# Point mutations in a nanobody modelled against a response regulatory domain-containing protein

The target is a response regulatory domain-containing protein.

Target sequence: MRSLKVLILEPDPYQLMALHQMFNAVGIYDVLTSSSLASARRSLAHRAMIDIAICDPLLSGGEGIALIRQLAERQEARAVILLGRAPPGLHSDLEALLQEHELQLLGRLHTPVSAVLMRAMLDSYLMTVRHPARA

Starting nanobody, numbered sequentially rather than by an antibody scheme: QVQLQESGGGLVEAGGSLRLSCLGSGLLSIFEIIGWFRQAPGKEREFVASIRWRSGSANYADSVKGRFTISRDNAKNTVYLQMSSLKPEDTAVYYCAGLRSGSPKVWGQGTQVTVSS

In silico complex, binder last:
């Protein structure tokens, strides 16, 4: 079974550990953890493409939006999970941005993260993933 | 809600072949993507294959590439999983699933495939 490659951007060390453990619990072990945009960018520079990135678009300093925009514009990920409760207007804007760049939005997760919902998103990713120019 | 029903499972010797079918209580074309998953005893459910109904474009798990083929037949309202070169590790309950934007996945009840050594 090909392992999925996941990037987590989460500044809170307890939330970062919890997300990492949740991915491990659903069988994903190729996990890049980053506590800052700069760290996430360094990790992406060493990888050609990841499967899934997860972050809160409302991270302070605009870092969440900046990561999501970079992933879309540079086609560095095939899918994104949004963490937290973005306002409906921002969520819609992000959906449009991701669709424009053929980057799939798998959905939203709220803390504490549900293993059932995470598994459902992973199932959907595996059913829907396209090769690079189309994901 | 459209219901999905699998058929074609059974007992087969290693190296053998089976064809699974997924049929709906209504038109399968309402789904953007239809796929197959499997679950062996004591293991997590795993993805096997999917097909986009409109384009016919397919995805496969690495463990089944070259051995399994997913297809659809619009006239028969059916999705097939042709399984070849079967191995004991392919033994599982196989589930059909349909994905439609904005809706939860629809799951079939499953069909047992048993591959004997």
């Amino acid at each position: 079974m090909r392992s999925l490659k996941v990037l987590i951007l989460e500044p809170d060390p307890y939330q970062l550990m919890a997300l990492h453990q949740m991915f491990n619990a659903v069988g994903i072990y190729d996990v890049l953890t980053s506590s800052s945009l700069a760290s996430a960018r360094r990790s992406l520079a060493h990888r050609a493409m990841i499967d899934i990135a997860i972050c809160d678009p409302l991270l302070s300093g605009g870092e969440g939006i900046a990561l999501i925009r970079q992933l879309a514009e540079r086609q560095e990920a095939r899918a994104v999970i949004l963490l937290g409760r973005a306002p409906p207007g921002l969520h819609s804007d992000l959906e449009a941005l991701l669709q424009e760049h053929e980057l799939q939005l798998l959905g939203r997760l709220h803390t504490p993260v549900s293993a059932v919902l995470m598994r459902a998103m992973l199932d959907s990713y595996l059913m829907t993933v396209r090769h690079p120019a189309r994901a | 809600q459209v219901q999905l029903q699998e058929s074609g499972g059974g007992l087969v010797e290693a190296g053998g072949s089976l064809r699974l079918s997924c049929l709906g209580s209504g038109l399968l074309s309402i789904f953007e993507i239809i796929g197959w998953f499997r679950q062996a005893p004591g293991k997590e459910r795993e993805f096997v294959a999917s097909i986009r109904w409109r384009s016919g474009s397919a995805n496969y798990a690495d463990s089944v590439k070259g051995r399994f083929t997913i297809s659809r037949d619009n006239a028969k309202n059916t999705v097939y999983l042709q399984m070849s070169s079967l191995k004991p590790e392919d033994t599982a309950v196989y589930y059909c699933a349909g994905l439609r934007s904005g809706s939860p996945k629809v799951w079939g009840q499953g069909t047992q495939v048993t591959v004997s050594s």

All structures and binding effects described here are computed, and none has been measured.

## 1. S57G

Binder S57, in CDR2, has no steady contact with the target. Predicted affinity falls relative to the parent (the best design so far, here the starting nanobody), which is retained. The mutant has no reliable pose, and the contacts do not explain the loss.

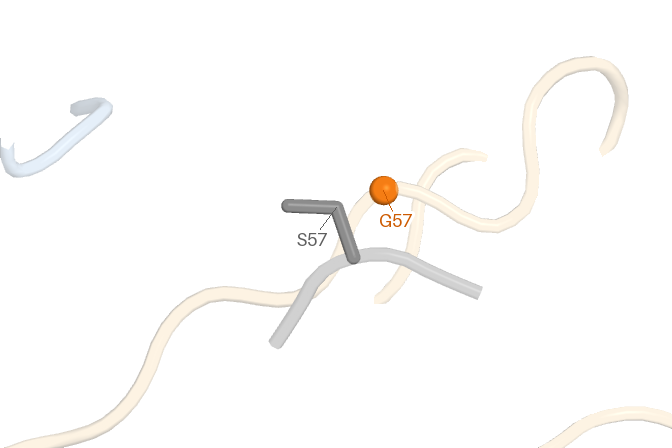
S57G, with no target residue near enough to draw; close-ups show old side chains in gray, new ones in orange and target residues in blue. In every panel, a dashed line is a polar contact in that particular model; some don't hold up in repeat predictions, and the text doesn't count them.

## 2. R52A

Binder R52, in CDR2, hydrogen-bonds to the backbone of target T128 and lies against target R130 despite their like charges. The alanine mutant is expected to be a far weaker binder. Its position on the target is uncertain, suggesting that the arginine's contacts outweigh any repulsion.

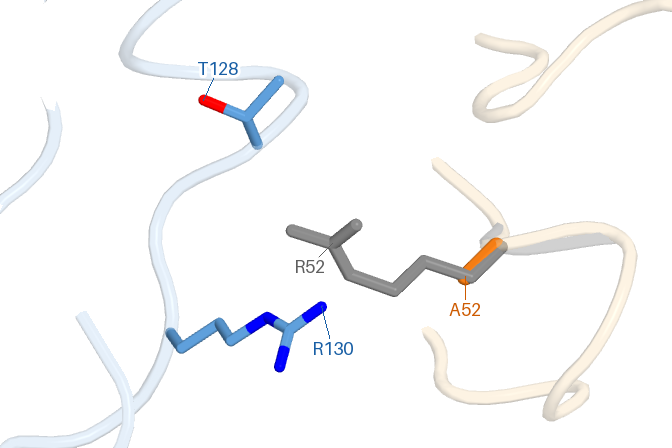
R52A overlaid on the parent's pose, with target T128 and R130.

## 3. R52K

Lysine replaces the same arginine beside target T128 and R130, keeping the charge. Predicted affinity falls sharply. No dependable pose emerges, so positive charge alone seems insufficient: lysine lacks arginine's flat guanidinium group and its multiple hydrogen-bond donors.

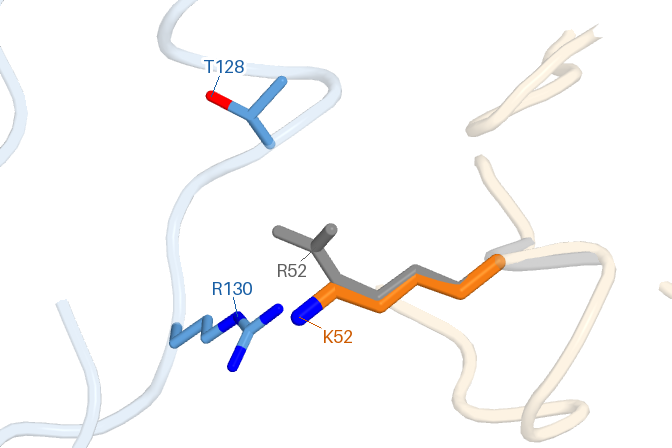
R52K overlaid on the parent's pose, with target T128 and R130.

## 4. R52G

This mutation removes the side chain that meets target T128 and R130. The mutant comes out far behind in the prediction. It cannot be placed with confidence, plausibly because glycine supplies neither contact and also loosens CDR2.

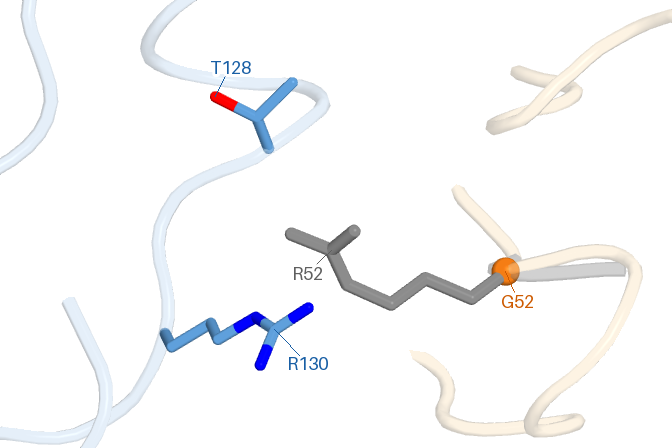
R52G overlaid on the parent's pose, with target T128 and R130.

## 5. R52W

Tryptophan puts a large aromatic ring where arginine touches target T128 and R130. The modelled interaction gets much weaker. The pose is again unresolved, and a rigid ring probably cannot reproduce arginine's reach and bonding geometry.

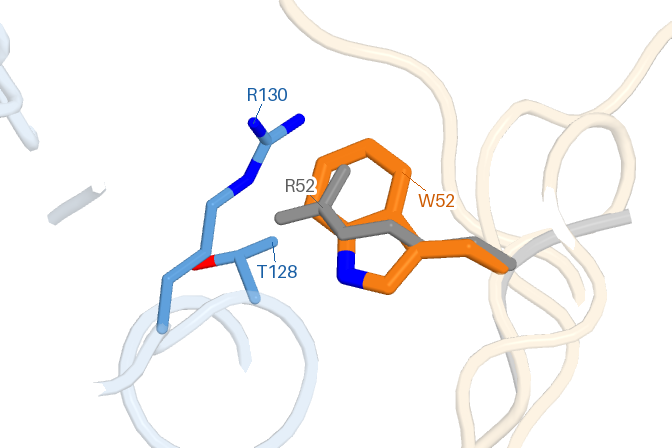
R52W overlaid on the parent's pose, with target T128 and R130.

## 6. S101G

Binder S101, in CDR3, makes no persistent target contact. With glycine there, predicted affinity falls steeply. No credible pose is found; extra loop flexibility could be responsible, but the contacts offer no explanation.

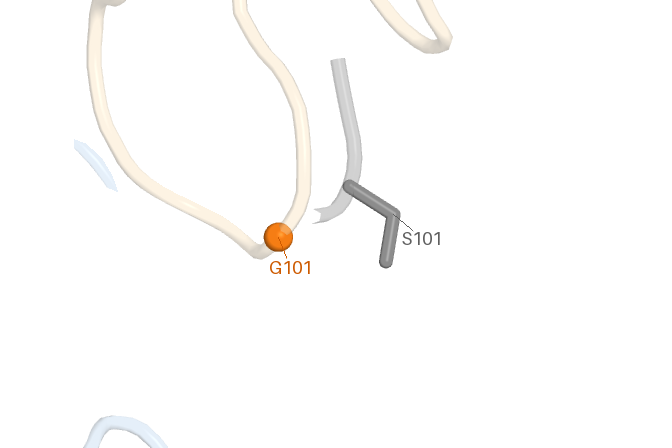
S101G overlaid on the parent's pose, with no target residue near enough to draw.

## 7. A97V

Binder A97, at the base of CDR3, only grazes target M127. The mutant comes out ahead in the prediction and becomes the parent. V97 packs against M127, and binder K105 gains packing on target S124. Valine's two extra methyl groups probably fill space beside the hydrophobic methionine.

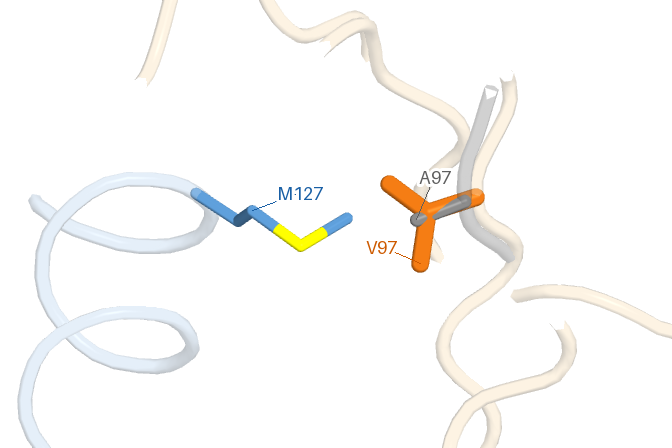
A97V with target M127.

## 8. N59L

Binder N59, in CDR2, hydrogen-bonds to the backbone of target L126, M127 and V129 and rests against V129. A much weaker binder is expected with leucine, so the A97V parent stays. The mutant has no trustworthy pose. Leucine is similar in size but its side chain cannot form hydrogen bonds, which likely leaves this stretch of target backbone without a partner.

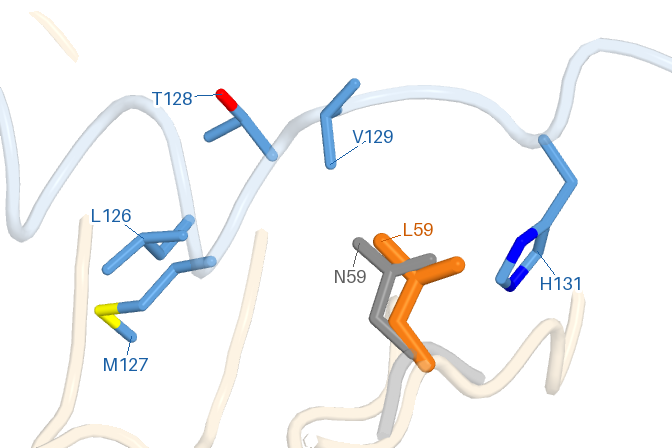
N59L overlaid on the parent's pose, with target L126, M127, T128, V129 and H131.

## 9. R52S

A small hydroxyl-bearing side chain replaces the arginine contacting target T128 and R130. Predicted affinity falls far below the parent's. The pose is uncertain, and serine, although it can donate a hydrogen bond, is presumably too short to reach the T128 backbone.

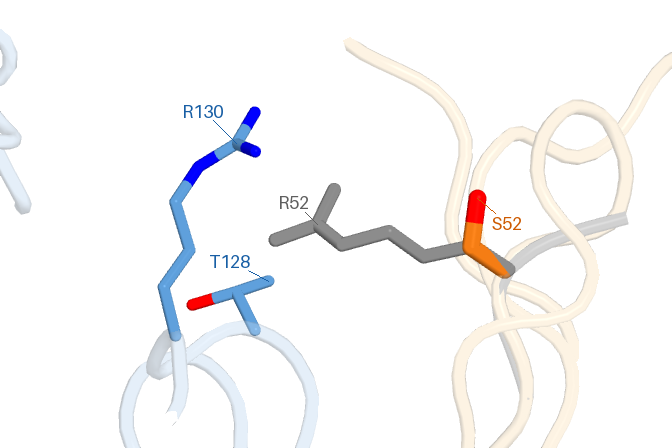
R52S overlaid on the parent's pose, with target T128 and R130.

## 10. S57G

This mutation now enters the A97V parent, where binder S57 still has no lasting target contact. The modelled interaction is essentially unchanged, and the parent is kept. G57 makes no steady contact either, while binder D62 loses its packing and backbone hydrogen bond with target R2. The contrast with mutant 1 suggests that a mutation's effect depends on its background.

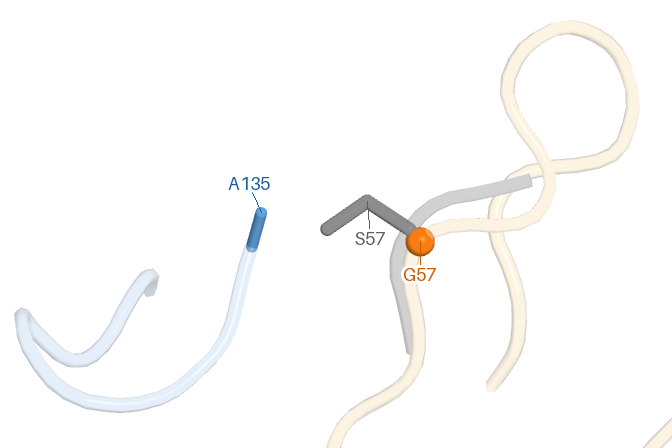
S57G with target A135.

## 11. L99R/K105L

Both positions lie in CDR3. Binder L99 only brushes target S124, M127 and T128. Binder K105 packs against target D123, S124 and M127 and hydrogen-bonds to S124 and the A120 backbone. Predicted affinity rises, and the double mutant becomes the parent.

R99 packs against target M127 and T128 and hydrogen-bonds to target S124 and the backbone of target L105. Binder L105 keeps the lysine's packing without its hydrogen bonds. Elsewhere, binder W107 gains packing on target D123, and binder N59 trades a bond to the target M127 backbone for one to that of H131. Binder S50 stops packing on M127, and binder D62 loses its bond to target R2. Arginine may supply polar reach while leucine covers the helix surface, but neither mutation can be credited alone.

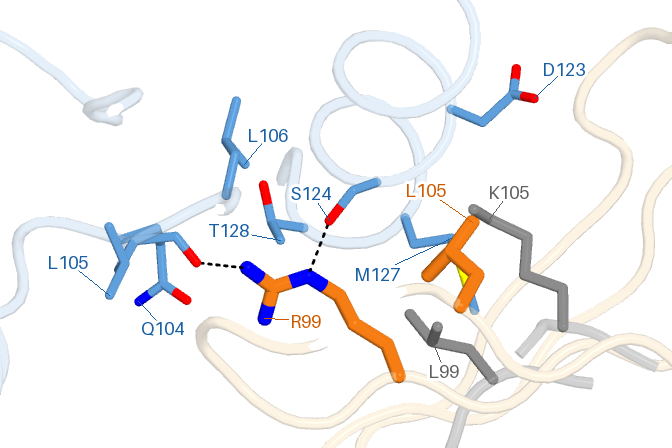
L99R/K105L with target Q104, L105, L106, D123, S124, M127 and T128.

## 12. I30S

Binder I30, in CDR1, has no stable contact with the target. The mutant falls behind in the prediction and is not carried forward. S30 has no such contact either, yet binder N59 and R99 lose their bonds to the backbone of target H131 and L105, respectively. The isoleucine may support the binding loops indirectly.

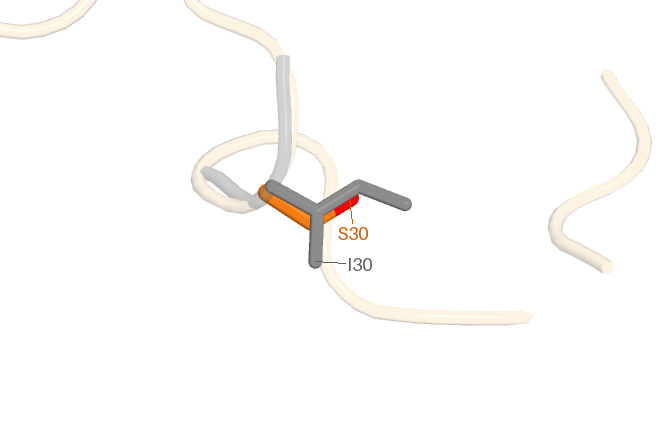
I30S, with the parent overlaid on the new pose and no target residue near enough to draw.

## 13. S101Y

In the current parent, binder S101 makes only glancing contact with target L105. The modelled interaction gets stronger, making this mutant the parent. Y101 packs against target E95, Q99, Q104 and L105 and hydrogen-bonds to the backbone of target Q99, L103 and L105. Binder R99 adds a bond to target Q104, and binder N59 packs on target R130. Tyrosine probably suits this junction of helix and loop because it combines a broad ring with a hydroxyl.

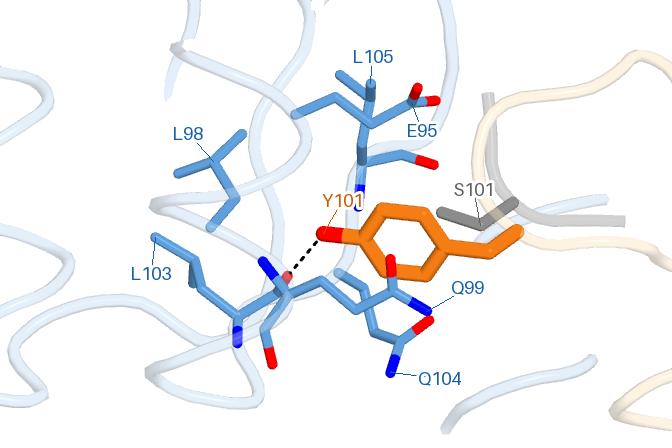
S101Y with target E95, L98, Q99, L103, Q104 and L105.

## 14. G35E/L105T

Binder G35, at the end of CDR1, lightly touches target M127, while binder L105 lies against target D123, S124 and M127. Predicted affinity falls heavily, and the parent stands. No convincing pose results. Glutamate may force bulk and charge against the methionine, and threonine may cover less of the helix, but their effects cannot be separated.

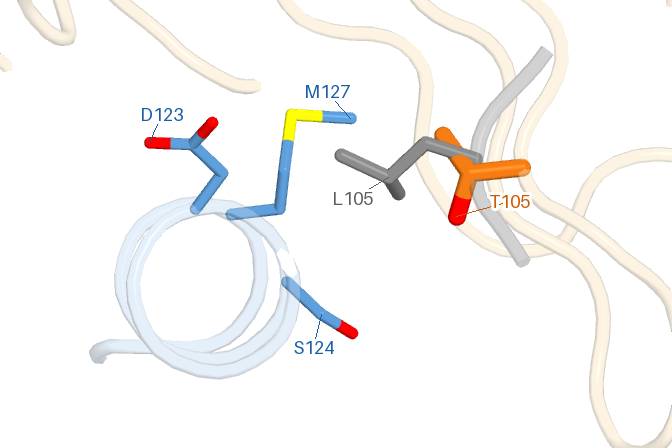
The L105T mutation of G35E/L105T, overlaid on the parent's pose, with target D123, S124 and M127.

## 15. V97A/R99S

Binder V97 contacts target M127. Binder R99 packs on target M127 and T128 and bonds to target Q104, S124 and the L105 backbone. This mutant is expected to be a much weaker binder and is set aside. A97 still packs on M127, but S99 merely skims it and makes none of the arginine's bonds. Binder Y101 also loses its packing on target Q99 and Q104 and its bond to the target L103 backbone. Shortening residue 99 may unsettle the loop, although mutant 7 suggests that losing the valine also contributes.

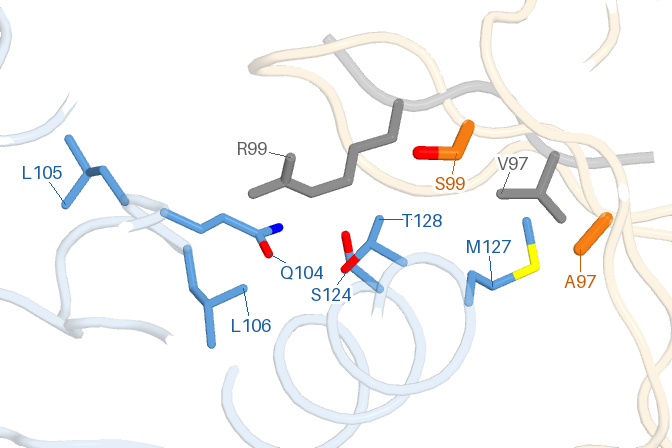
V97A/R99S with target Q104, L105, L106, S124, M127 and T128.

## 16. G102V

Binder G102, in CDR3, forms a backbone-to-backbone hydrogen bond with target L105. The valine mutant comes out behind in the prediction, leaving the parent in place. V102 packs against target L105, but the hydrogen bond disappears. Binder R99 and Y101 lose their contacts with target Q104, and Y101 loses its bond to the target L103 backbone. A branched side chain likely disturbs a loop shape that glycine permits.

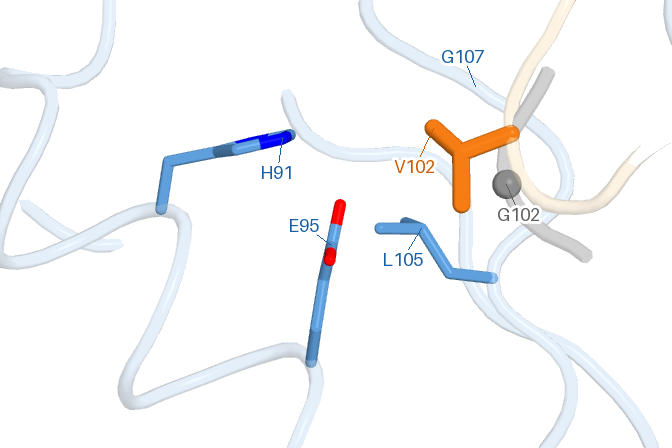
G102V with target H91, E95, L105 and G107.

## Final design and the target's preferences

The best design is mutant 13, carrying A97V/L99R/S101Y/K105L. Its modelled interface is confident, and its predicted affinity is far above that of the starting nanobody.

Final sequence: QVQLQESGGGLVEAGGSLRLSCLGSGLLSIFEIIGWFRQAPGKEREFVASIRWRSGSANYADSVKGRFTISRDNAKNTVYLQMSSLKPEDTAVYYCVGRRYGSPLVWGQGTQVTVSS

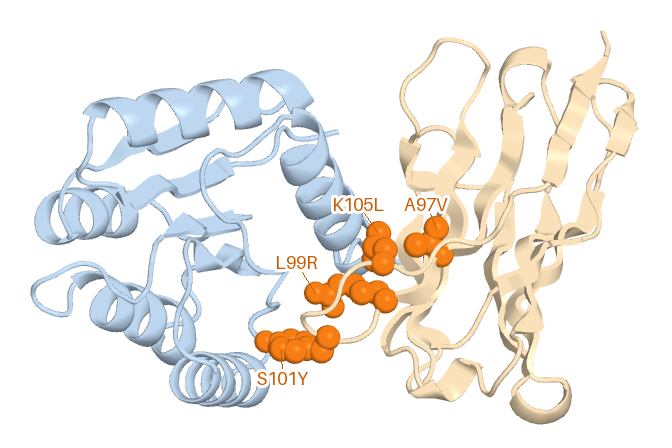
The final complex, with the target in pale blue, the binder in pale orange and the mutated side chains as orange spheres.

The predictions favor hydrophobic cover around target M127, supplied by binder I33, F37, F47, V97 and L105. Nearby, binder framework residues E44 and R45 form salt bridges with target R119 and D123, respectively, although neither was varied.

They also favor hydrogen bonds to exposed target backbone. Binder S50, R52 and N59 serve target M127, T128 and H131, and no tested replacement matches arginine at 52 or asparagine at 59. In CDR3, the preferred set is a long hydrogen-bond donor at 99, a tyrosine at 101 and a glycine at 102, which together engage the target loop at L103–L105.

The predictions disfavor shortening binder residues 97 and 99 together, glycine at 101, valine at 102 and the G35E/L105T pair. Even a position without steady target contact calls for care, as I30S lowers predicted affinity.